A tryptophan sits in a loop at one edge of this binding site, beside a strand whose backbone can pair with a partner. Our target is an acetyltransferase from Hyphomicrobiales, of a family that includes ribosomal protein N-acetylases.

Here is the target sequence: MADVDAVHAYHGLEAVACYQDWEPRSRVEVATEVAKWADGGWDRQAPEAIVFAVTLRDTGALIGDIVLLFRDRDARQGEIGFSFNPSHGGKGYATEAVPAVFSVGFGHFNLHRILGRCDARNRPSWQLMQRLGMRREAHFREHALFKGVWDEEFHYAMLAREWAEMDRGGS

And here is our starting minibinder, 67 residues long: SVDVLKFSNSPPYRLLREYLRGEIDREEVEEELRETFGATDEEIEEIFRAIEADDLAKLFSLFYRLR

Predicted starting complex, target first:
């Protein structure tokens, strides 16, 4: 119940949902999603996606979620997505949190490459991907209609060997 | 600082979440790991070292290997 309210606090916001492939969520819709996230066991052999909660250490407040998606098992391709509560923005929390998920993806799951996609207008998101050391691999202009407007999208990626070089450099 | 943890109600992740929130103590976590998963003293020590080190990948691997 407390998790539902904490997630709804940002999944229900237009500012969060506007760059996502979903609309601002009602509390009932969030409760459904949180139940799905929680149903994932600890022993999953071949998950389609893993959702990670990001919480403040000092208060326990849930402030965001990070999704690791598995795209092509044979090619060990993954994708990362994230949503953060803007009331906790600008404090480096995403920059602290996302590398932990990279360590799971590249380490435990032995992913070869992790992709990140974002709307080109979502400056905080693509700036985050650049700070994380991901490389911009594509800029798609007017390639689709998204929520009634012509879309513009950046794709970023990180290879396992690039992660290994950065991880040895210390975090 | 933040904590990052798999969103799950499965016992090892639920226990860790409750522990990090201060809802249960280390002894309670250890007892459940022994009773539910047959965790050895060595495995329990590795888990708590990983928690102290903020090592999510190690925690994930340790929980994955519990029987």
């Amino acid at each position: 119940m407390a998790d539902v309210d904490a997630v709804h606090a940002y999944h229900g916001l237009e500012a969060v949902a506007c760059y996502q492939d979903w609309e601002p969520r009602s509390r009932v819709e969030v409760a459904t999603e949180v139940a799905k996230w929680a149903d994932g066991g600890w022993d999953r052999q071949a998950p389609e996606a893993i959702v990670f909660a990001v919480t403040l250490r000092d208060t326990g407040a849930l402030i965001g979620d990070i999704v690791l998606l598995f795209r092509d098992r044979d090619a060990r391709q993954g994708e990362i997505g994230f949503s953060f509560n803007p009331s906790h923005g600008g404090k480096g929390y995403a920059t602290e949190a996302v590398p932990a998920v990279f360590s799971v993806g590249f380490g435990h799951f032995n992913l070869h490459r992790i992709l990140g996609r974002c709307d080109a207008r979502n400056r905080p998101s693509w700036q985050l991907m650049q700070r994380l050391g991901m490389r911009r691999e594509a800029h798609f202009r007017e390639h689709a209609l998204f929520k009634g407007v012509w879309d513009e999208e950046f794709h970023y990626a990180m290879l396992a060997r690039e992660w290994a070089e950065m991880d040895r450099g210390g975090s | 600082s933040v904590d990052v943890l798999k969103f799950s109600n499965s016992p090892p992740y639920r226990l860790l979440r409750e522990y990090l929130r201060g809802e249960i103590d280390r002894e309670e976590v250890e007892e459940e790991l022994r009773e539910t998963f047959g965790a050895t003293d060595e495995e329990i020590e590795e888990i708590f070292r990983a928690i102290e080190a903020d090592d999510l990948a190690k925690l994930f691997s340790l929980f994955y290997r519990l029987r």

The binder lays its first strand along the target's Val51 to Thr55, and rests its fourth helix near the target's Ala100, Val104 and His108. That loop tryptophan is the target's Trp42. Every structure and outcome we discuss comes from computation, with nothing measured at the bench. Each variant is built on, and compared with, the best design so far, which we call the parent sequence.

## Variant 1: position 56

For binding to the target, Leu56 to Val, in the binder's fourth helix, is predicted to be beneficial. Leucine touches the target's Phe52, Ala100 and Val104, whereas valine keeps only Ala100. A smaller side chain may let the helix settle more comfortably, though the contacts alone don't explain the gain. We carry Val56 forward.

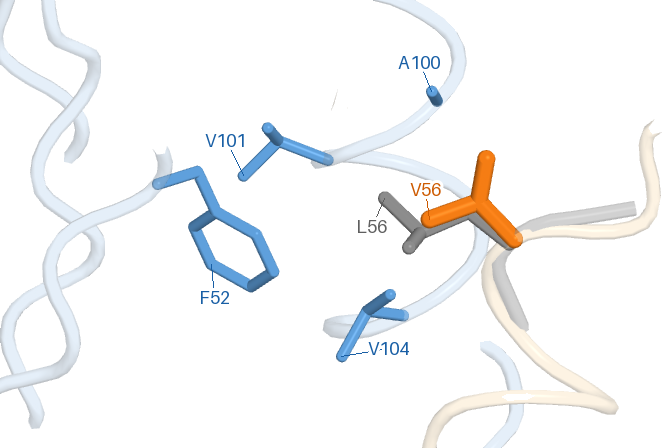
Leu56 to Val near the target's Phe52, Ala100 and Val104, with the old side chain gray, the new one orange and target residues blue. Only one of the repeated predictions is pictured each time, with dashes for its possible hydrogen bonds; only those that persist from model to model count as bonds in the text.

## Variant 2: positions 3, 5, 54 and 60

With Asp3 to Glu, Leu5 to Phe, Asp54 to Tyr and Phe60 to Ile applied, predicted binding is reduced. Binder positions 3 and 54 both give up salt bridges to the target's Arg57. Ile60 no longer reaches the target's Trp42, Ile50 or Phe109, as the aromatic ring does. Phe5 adds contact with the target's Ala53 and Thr55, apparently too little to compensate. The parent sequence stays.

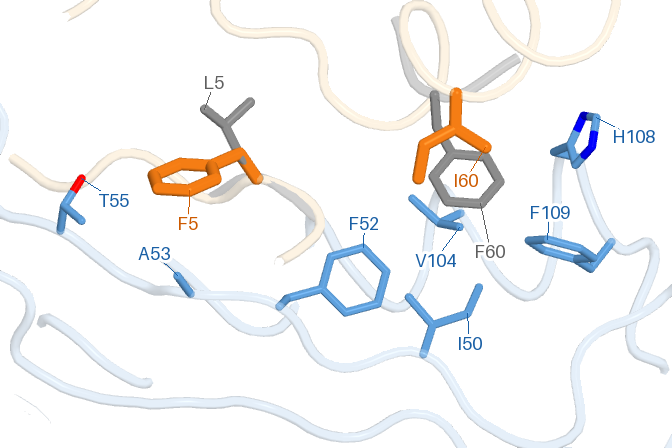
Phe60 to Ile and Leu5 to Phe, with the target's Ile50, Ala53, Thr55 and Phe109.

## Variant 3: positions 4, 7 and 61

Next come Val4 to Leu, Phe7 to Ile and Ser61 to Leu, and the computed effect is strongly unfavorable. Phe7, just past the binder's strand, fills a pocket lined by the target's Val34, Trp37, Ala38 and Val51. Isoleucine fills it less fully and loses the backbone hydrogen bond to Val51. Leu61 cannot hydrogen-bond to the target's His108, and Leu4 trades the target's Ala97 for Val101. Any of these could contribute, and we keep none.

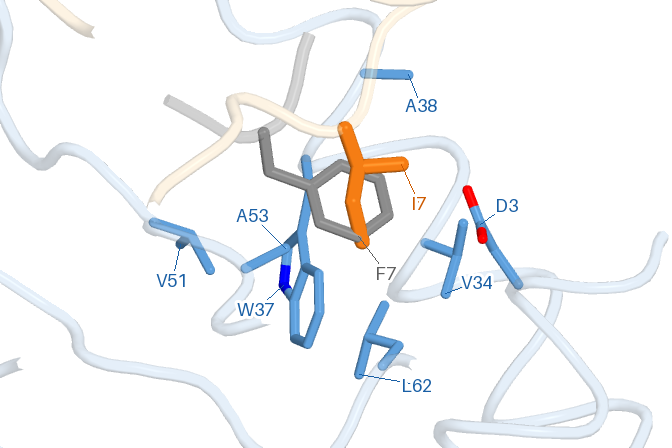
Phe7 to Ile among the target's Val34, Trp37, Ala38 and Val51.

## Variant 4: positions 6, 7 and 61

Per the model, Lys6 to Arg, Phe7 to Arg and Ser61 to Thr together probably lower affinity a great deal. Arg7 forms a salt bridge with the target's Asp3 but abandons its Val34, Ala38, Ala53 and Leu62. Arg6 adds hydrogen bonds to the target's Gly40 and Gly41 backbone, and Thr61 preserves the bond to His108. The likeliest culprit is a charge placed in a largely nonpolar pocket. We set these edits aside.

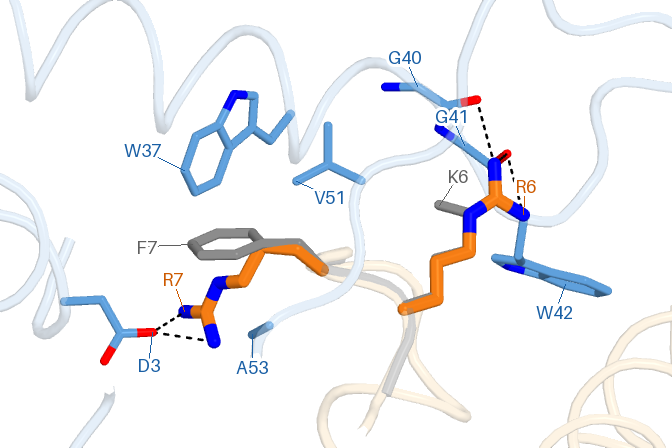
Phe7 to Arg and Lys6 to Arg, with the target's Asp3, Trp37, Gly40 and Gly41.

## Variant 5: positions 3, 7, 54 and 57

Applied to this binder, Asp3 to Asn, Phe7 to Tyr, Asp54 to Gly and Ala57 to Leu are predicted to be beneficial. Tyrosine keeps a ring in the pocket and adds a hydrogen bond to the target's Asp3. Leu57 trades the target's Val104 for Gly107 and His108. The salt bridges to the target's Arg57 disappear, although Asn3 hydrogen-bonds to it, so they seem dispensable here. We can't divide the credit, and all four edits enter the parent sequence.

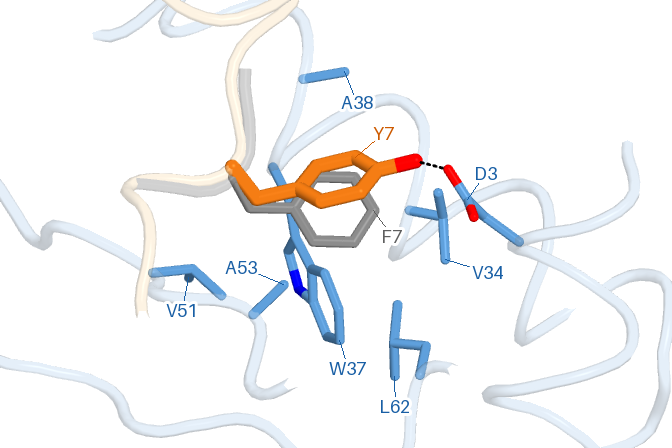
Phe7 to Tyr beside the target's Asp3, Val34 and Trp37.

## Variant 6: position 2

For binding to the target, Val2 to Ala is expected to be detrimental. Near the start of the binder's strand, valine nestles against the target's Val54, Thr55, Tyr93, Glu96 and Ala97. Alanine retains only a backbone hydrogen bond to Glu96. Since this edit comes alone, we can reasonably infer that valine's branches help anchor the strand. Val2 stays.

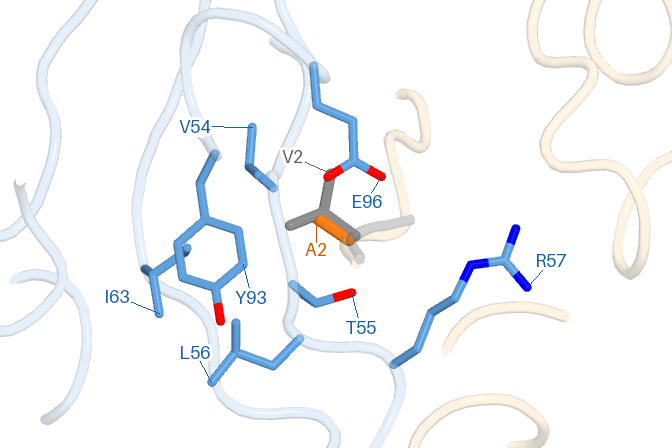
Val2 to Ala near the target's Val54, Tyr93 and Glu96.

## Variant 7: positions 3, 7, 25 and 58

With Asn3 to Asp, Tyr7 to Ile, Asp25 to Ser and Lys58 to Arg applied, modelled binding is greatly reduced. Binder positions 25 and 58 make no lasting target contact, and position 3 regains its salt bridge to the target's Arg57. Ile7 keeps the backbone pairing but loses the target's Asp3 and Val34. Again, removing the ring is the leading suspect, and the parent sequence stands.

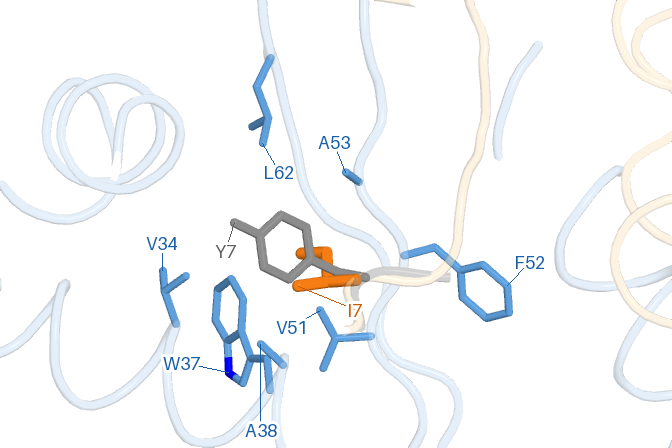
Tyr7 to Ile among the target's Val34, Trp37 and Ala38.

## Variant 8: positions 5, 13 and 61

Now take Leu5 to Val, Tyr13 to Leu and Ser61 to Asp, whose predicted effect is favorable. Leu13, in the binder's first helix, rests on the target's Trp42, where tyrosine has no stable contact in the parent sequence. Val5 preserves the backbone bond to the target's Ala53, and Asp61 still hydrogen-bonds to His108. Covering the tryptophan is a plausible source of the gain, though untested alone. We adopt all three.

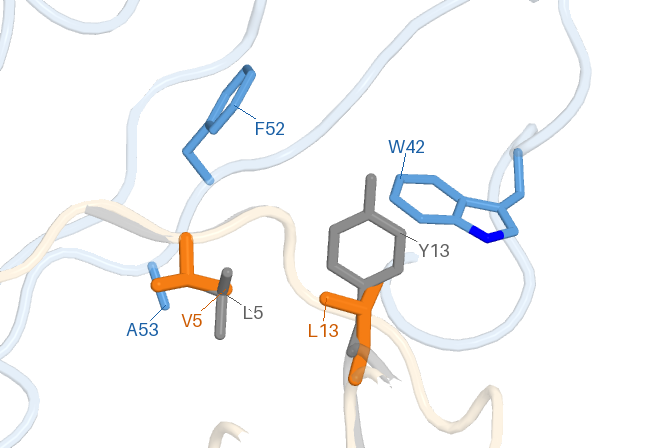
Leu5 to Val and Tyr13 to Leu, with the target's Trp42, Phe52 and Ala53.

## Variant 9: position 21

Per the model, Arg21 to Gln probably leaves affinity about where it is. From the binder's first helix, arginine forms a salt bridge with the target's Asp3, and glutamine replaces it with a hydrogen bond. A neutral polar partner seems to serve about as well. The parent sequence keeps arginine.

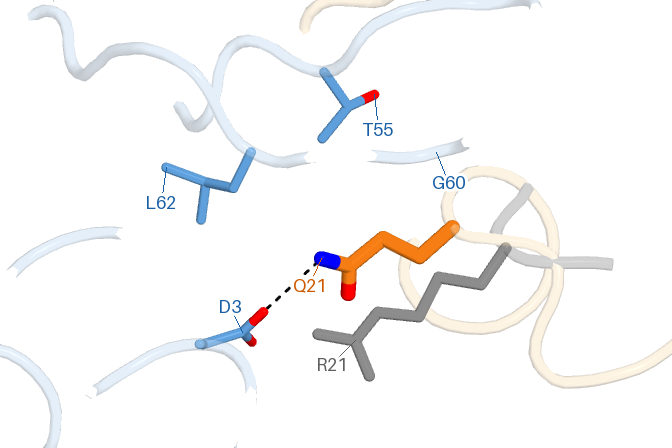
Arg21 to Gln near the target's Asp3, Gly60 and Leu62.

## Variant 10: positions 1, 9, 60 and 63

Together, Ser1 to Gln, Asn9 to Ile, Phe60 to Glu and Phe63 to Ile are predicted to be highly detrimental. This variant cannot be placed reliably on the target, so we reason from the old contacts. Binder Phe60 lies among the target's Trp42, Phe52, Val104, His108 and Phe109, where burying a carboxylate should be costly. The other edits may add to the damage. Nothing carries forward.

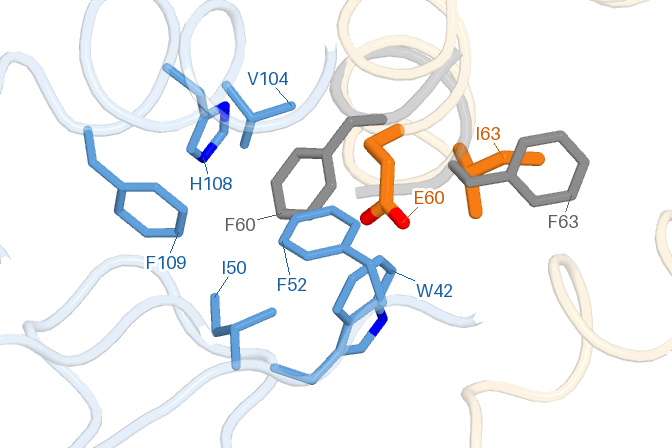
Phe60 to Glu and Phe63 to Ile, laid onto the parent sequence's pose near the target's Trp42, Phe52 and Phe109.

## Variant 11: positions 3, 9, 56 and 57

For binding, Asn3 to Asp, Asn9 to Asp, Val56 to Ala and Leu57 to Ala are computed to be strongly detrimental. Asp9 loses the backbone bond to the target's Ala38. Ala56 only grazes the target's Ala100, and Ala57 lets go of Gly107 and His108. The restored salt bridge to the target's Arg57 apparently cannot offset the thinner packing. We keep the parent sequence.

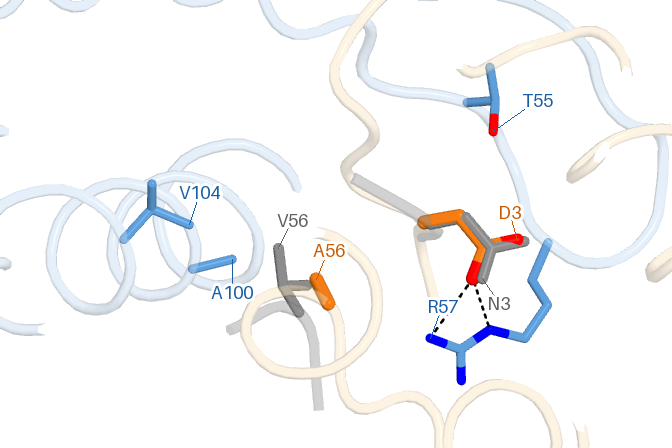
Asn3 to Asp and Val56 to Ala, with the target's Thr55, Arg57 and Ala100.

## Variant 12: position 6

With Lys6 to Ala applied, predicted binding is enhanced. Lysine stretches from the binder's strand across the target's Trp42, Ile50 and Phe52, while alanine touches only Phe52. Meanwhile, binder Ser8 gains contact with Trp42, and binder Phe60 with Ile50. Perhaps removing a long, charged side chain from this nonpolar patch lets its neighbors close in. Ala6 joins the parent sequence.

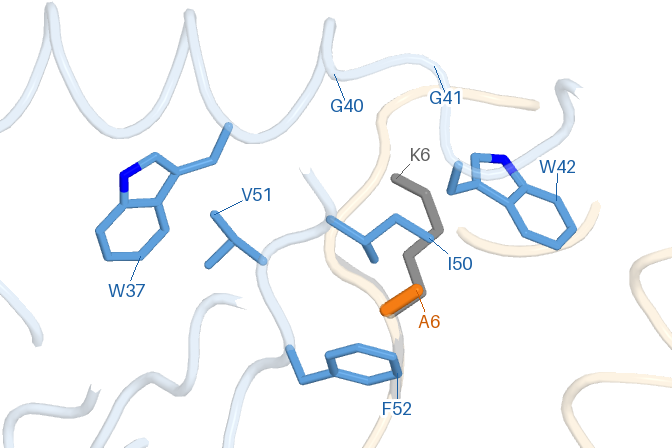
Lys6 to Ala beside the target's Trp42, Ile50 and Phe52.

## Variant 13: positions 13, 57, 63 and 67

Here we have Leu13 to His, Leu57 to Thr, Phe63 to Thr and Arg67 to Ile, with a very unfavorable predicted effect. Thr57 gains hydrogen bonds to the target's Ser103 and Val104 but gives up Gly107 and His108. His13 still touches the target's Trp42, while positions 63 and 67 lose it, and Ile67 drops a bond to the target's Asp43 backbone. The new hydrogen bonds seem a poor exchange for that coverage, and we move on unchanged.

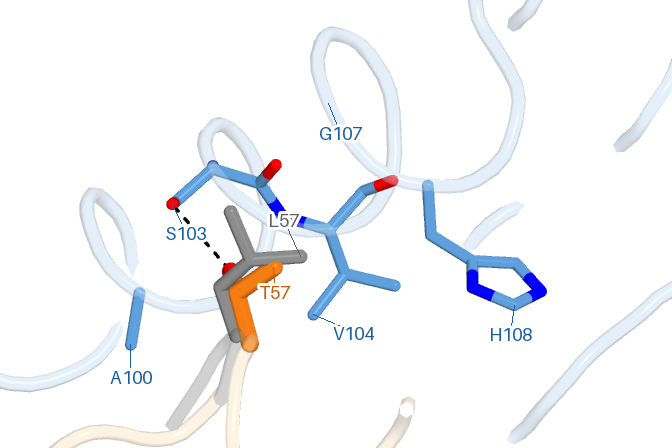
Leu57 to Thr along the target's Ser103, Val104, Gly107 and His108.

## Variant 14: positions 5, 20, 23 and 25

Per the model, Val5 to Ala, Leu20 to Phe, Glu23 to Arg and Asp25 to Ser probably boost affinity. Ala5 keeps the backbone pairing, Phe20 just brushes the target's Thr55, Leu56 and Gly60, and Ser25 makes no lasting contact. Unlike glutamate, Arg23 reaches the target's Asp3 and Met1 backbone, and binder Arg17 also gains a salt bridge to Asp3. Shedding negative charge near that aspartate may help, but no edit is isolated. All four carry forward.

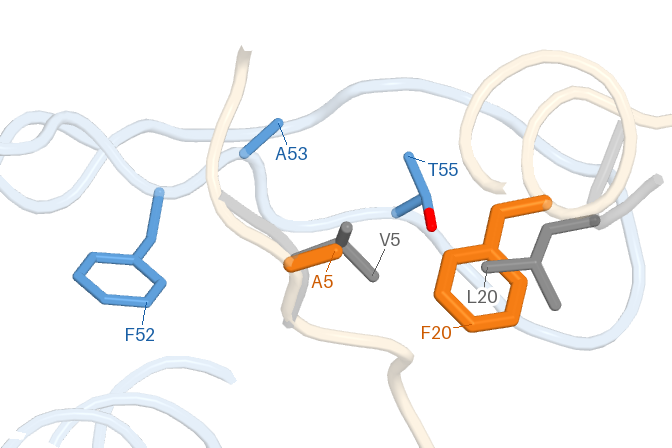
Val5 to Ala and Leu20 to Phe, with the target's Phe52, Ala53 and Thr55.

## Variant 15: position 9

Applied to this binder, Asn9 to Tyr is predicted to be detrimental. Both loop residues touch the target's Ala38 and bond to its backbone, so the local contacts don't explain the loss. Farther away, hydrogen bonds to the target's Met1 and Arg57 vanish, which may reflect a small shift in pose. Asn9 stays.

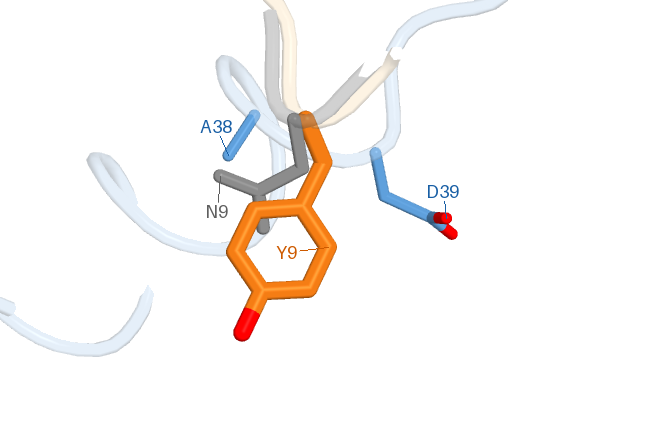
Asn9 to Tyr beside the target's Ala38 and Asp39.

## Variant 16: position 23

For binding to the target, Arg23 to His is expected to be roughly neutral. Histidine, in this binder loop, gives up arginine's links to the target's Met1 and Asp3. Those links therefore seem to add little, and probably don't explain the gain in variant 14. The parent sequence retains arginine.

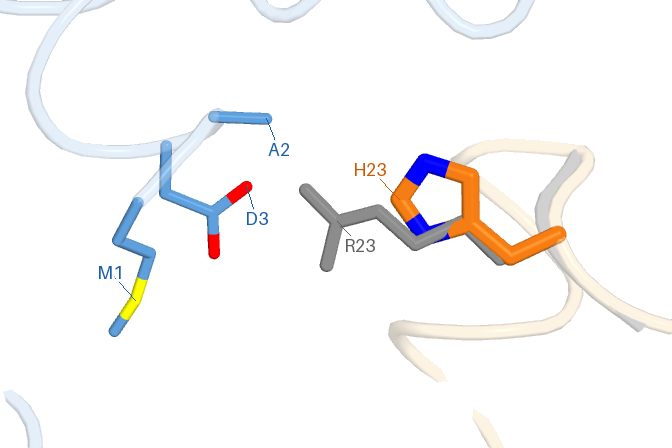
Arg23 to His near the target's Met1, Ala2 and Asp3.

## Variant 17: positions 4, 20, 60 and 63

With Val4 to Thr, Phe20 to Trp, Phe60 to Ser and Phe63 to Leu applied, predicted binding falls sharply, and no trustworthy pose emerges. In the parent sequence, Val4 sits against the target's Phe52, Ala97 and Ala100, and Phe60 fills the neighboring hydrophobic patch. Putting hydroxyl groups at both positions plausibly undermines the interface's core. We keep none of these edits.

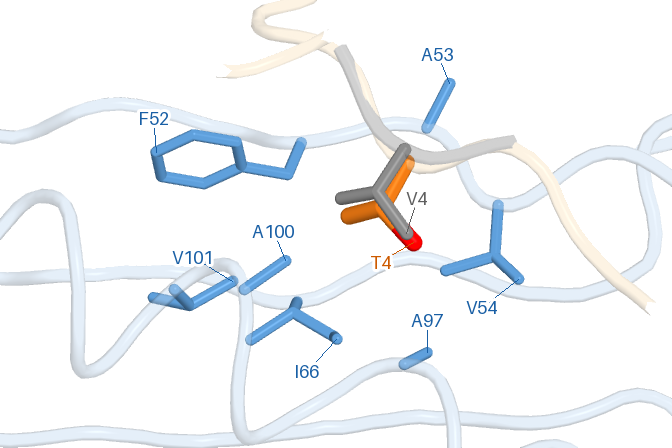
Val4 to Thr near the target's Phe52, Ala97 and Ala100.

## What this target wants

Our best design is variant 14, predicted to bind far better than the start, with a confidently modelled interface.

Here is its sequence: SVNVAAYSNSPPLRLLREYFRGRISREEVEEELRETFGATDEEIEEIFRAIEAGDVLKLFDLFYRLR

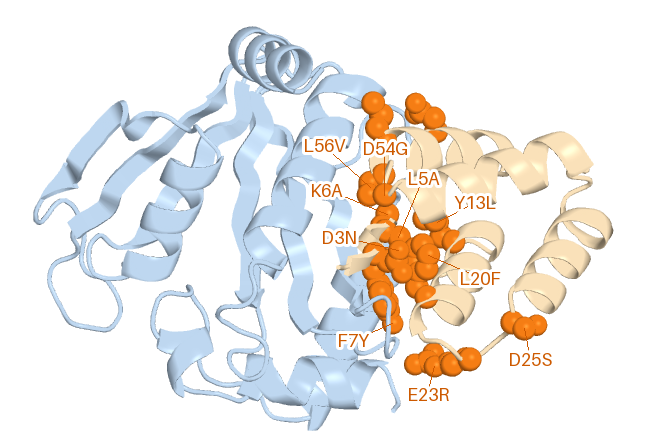
The final complex, with the target pale blue, the binder pale orange and side chains that differ from the start as orange spheres.

The predictions favor a binder strand paired with the target's Val51 to Thr55, anchored by valines at binder positions 2 and 4. Position 5 pairs through its backbone and can be small, and position 6 does better with alanine than lysine. Position 7 appears to need an aromatic ring against the target's Trp37, with tyrosine also reaching the target's Asp3.

On the binder's fourth helix, they favor valine at 56, leucine at 57, phenylalanine at 60 and a hydrogen-bond partner for the target's His108 at 61. Binder Leu13 helps cover the target's Trp42, and asparagine is preferred to tyrosine at 9.

Avoid trimming Val2, replacing the rings at 7 and 60, or putting charge into their pockets, though the evidence on those rings comes from combined edits. Individual salt bridges at the rim seem to matter less than well-fitted nonpolar side chains along the paired strand.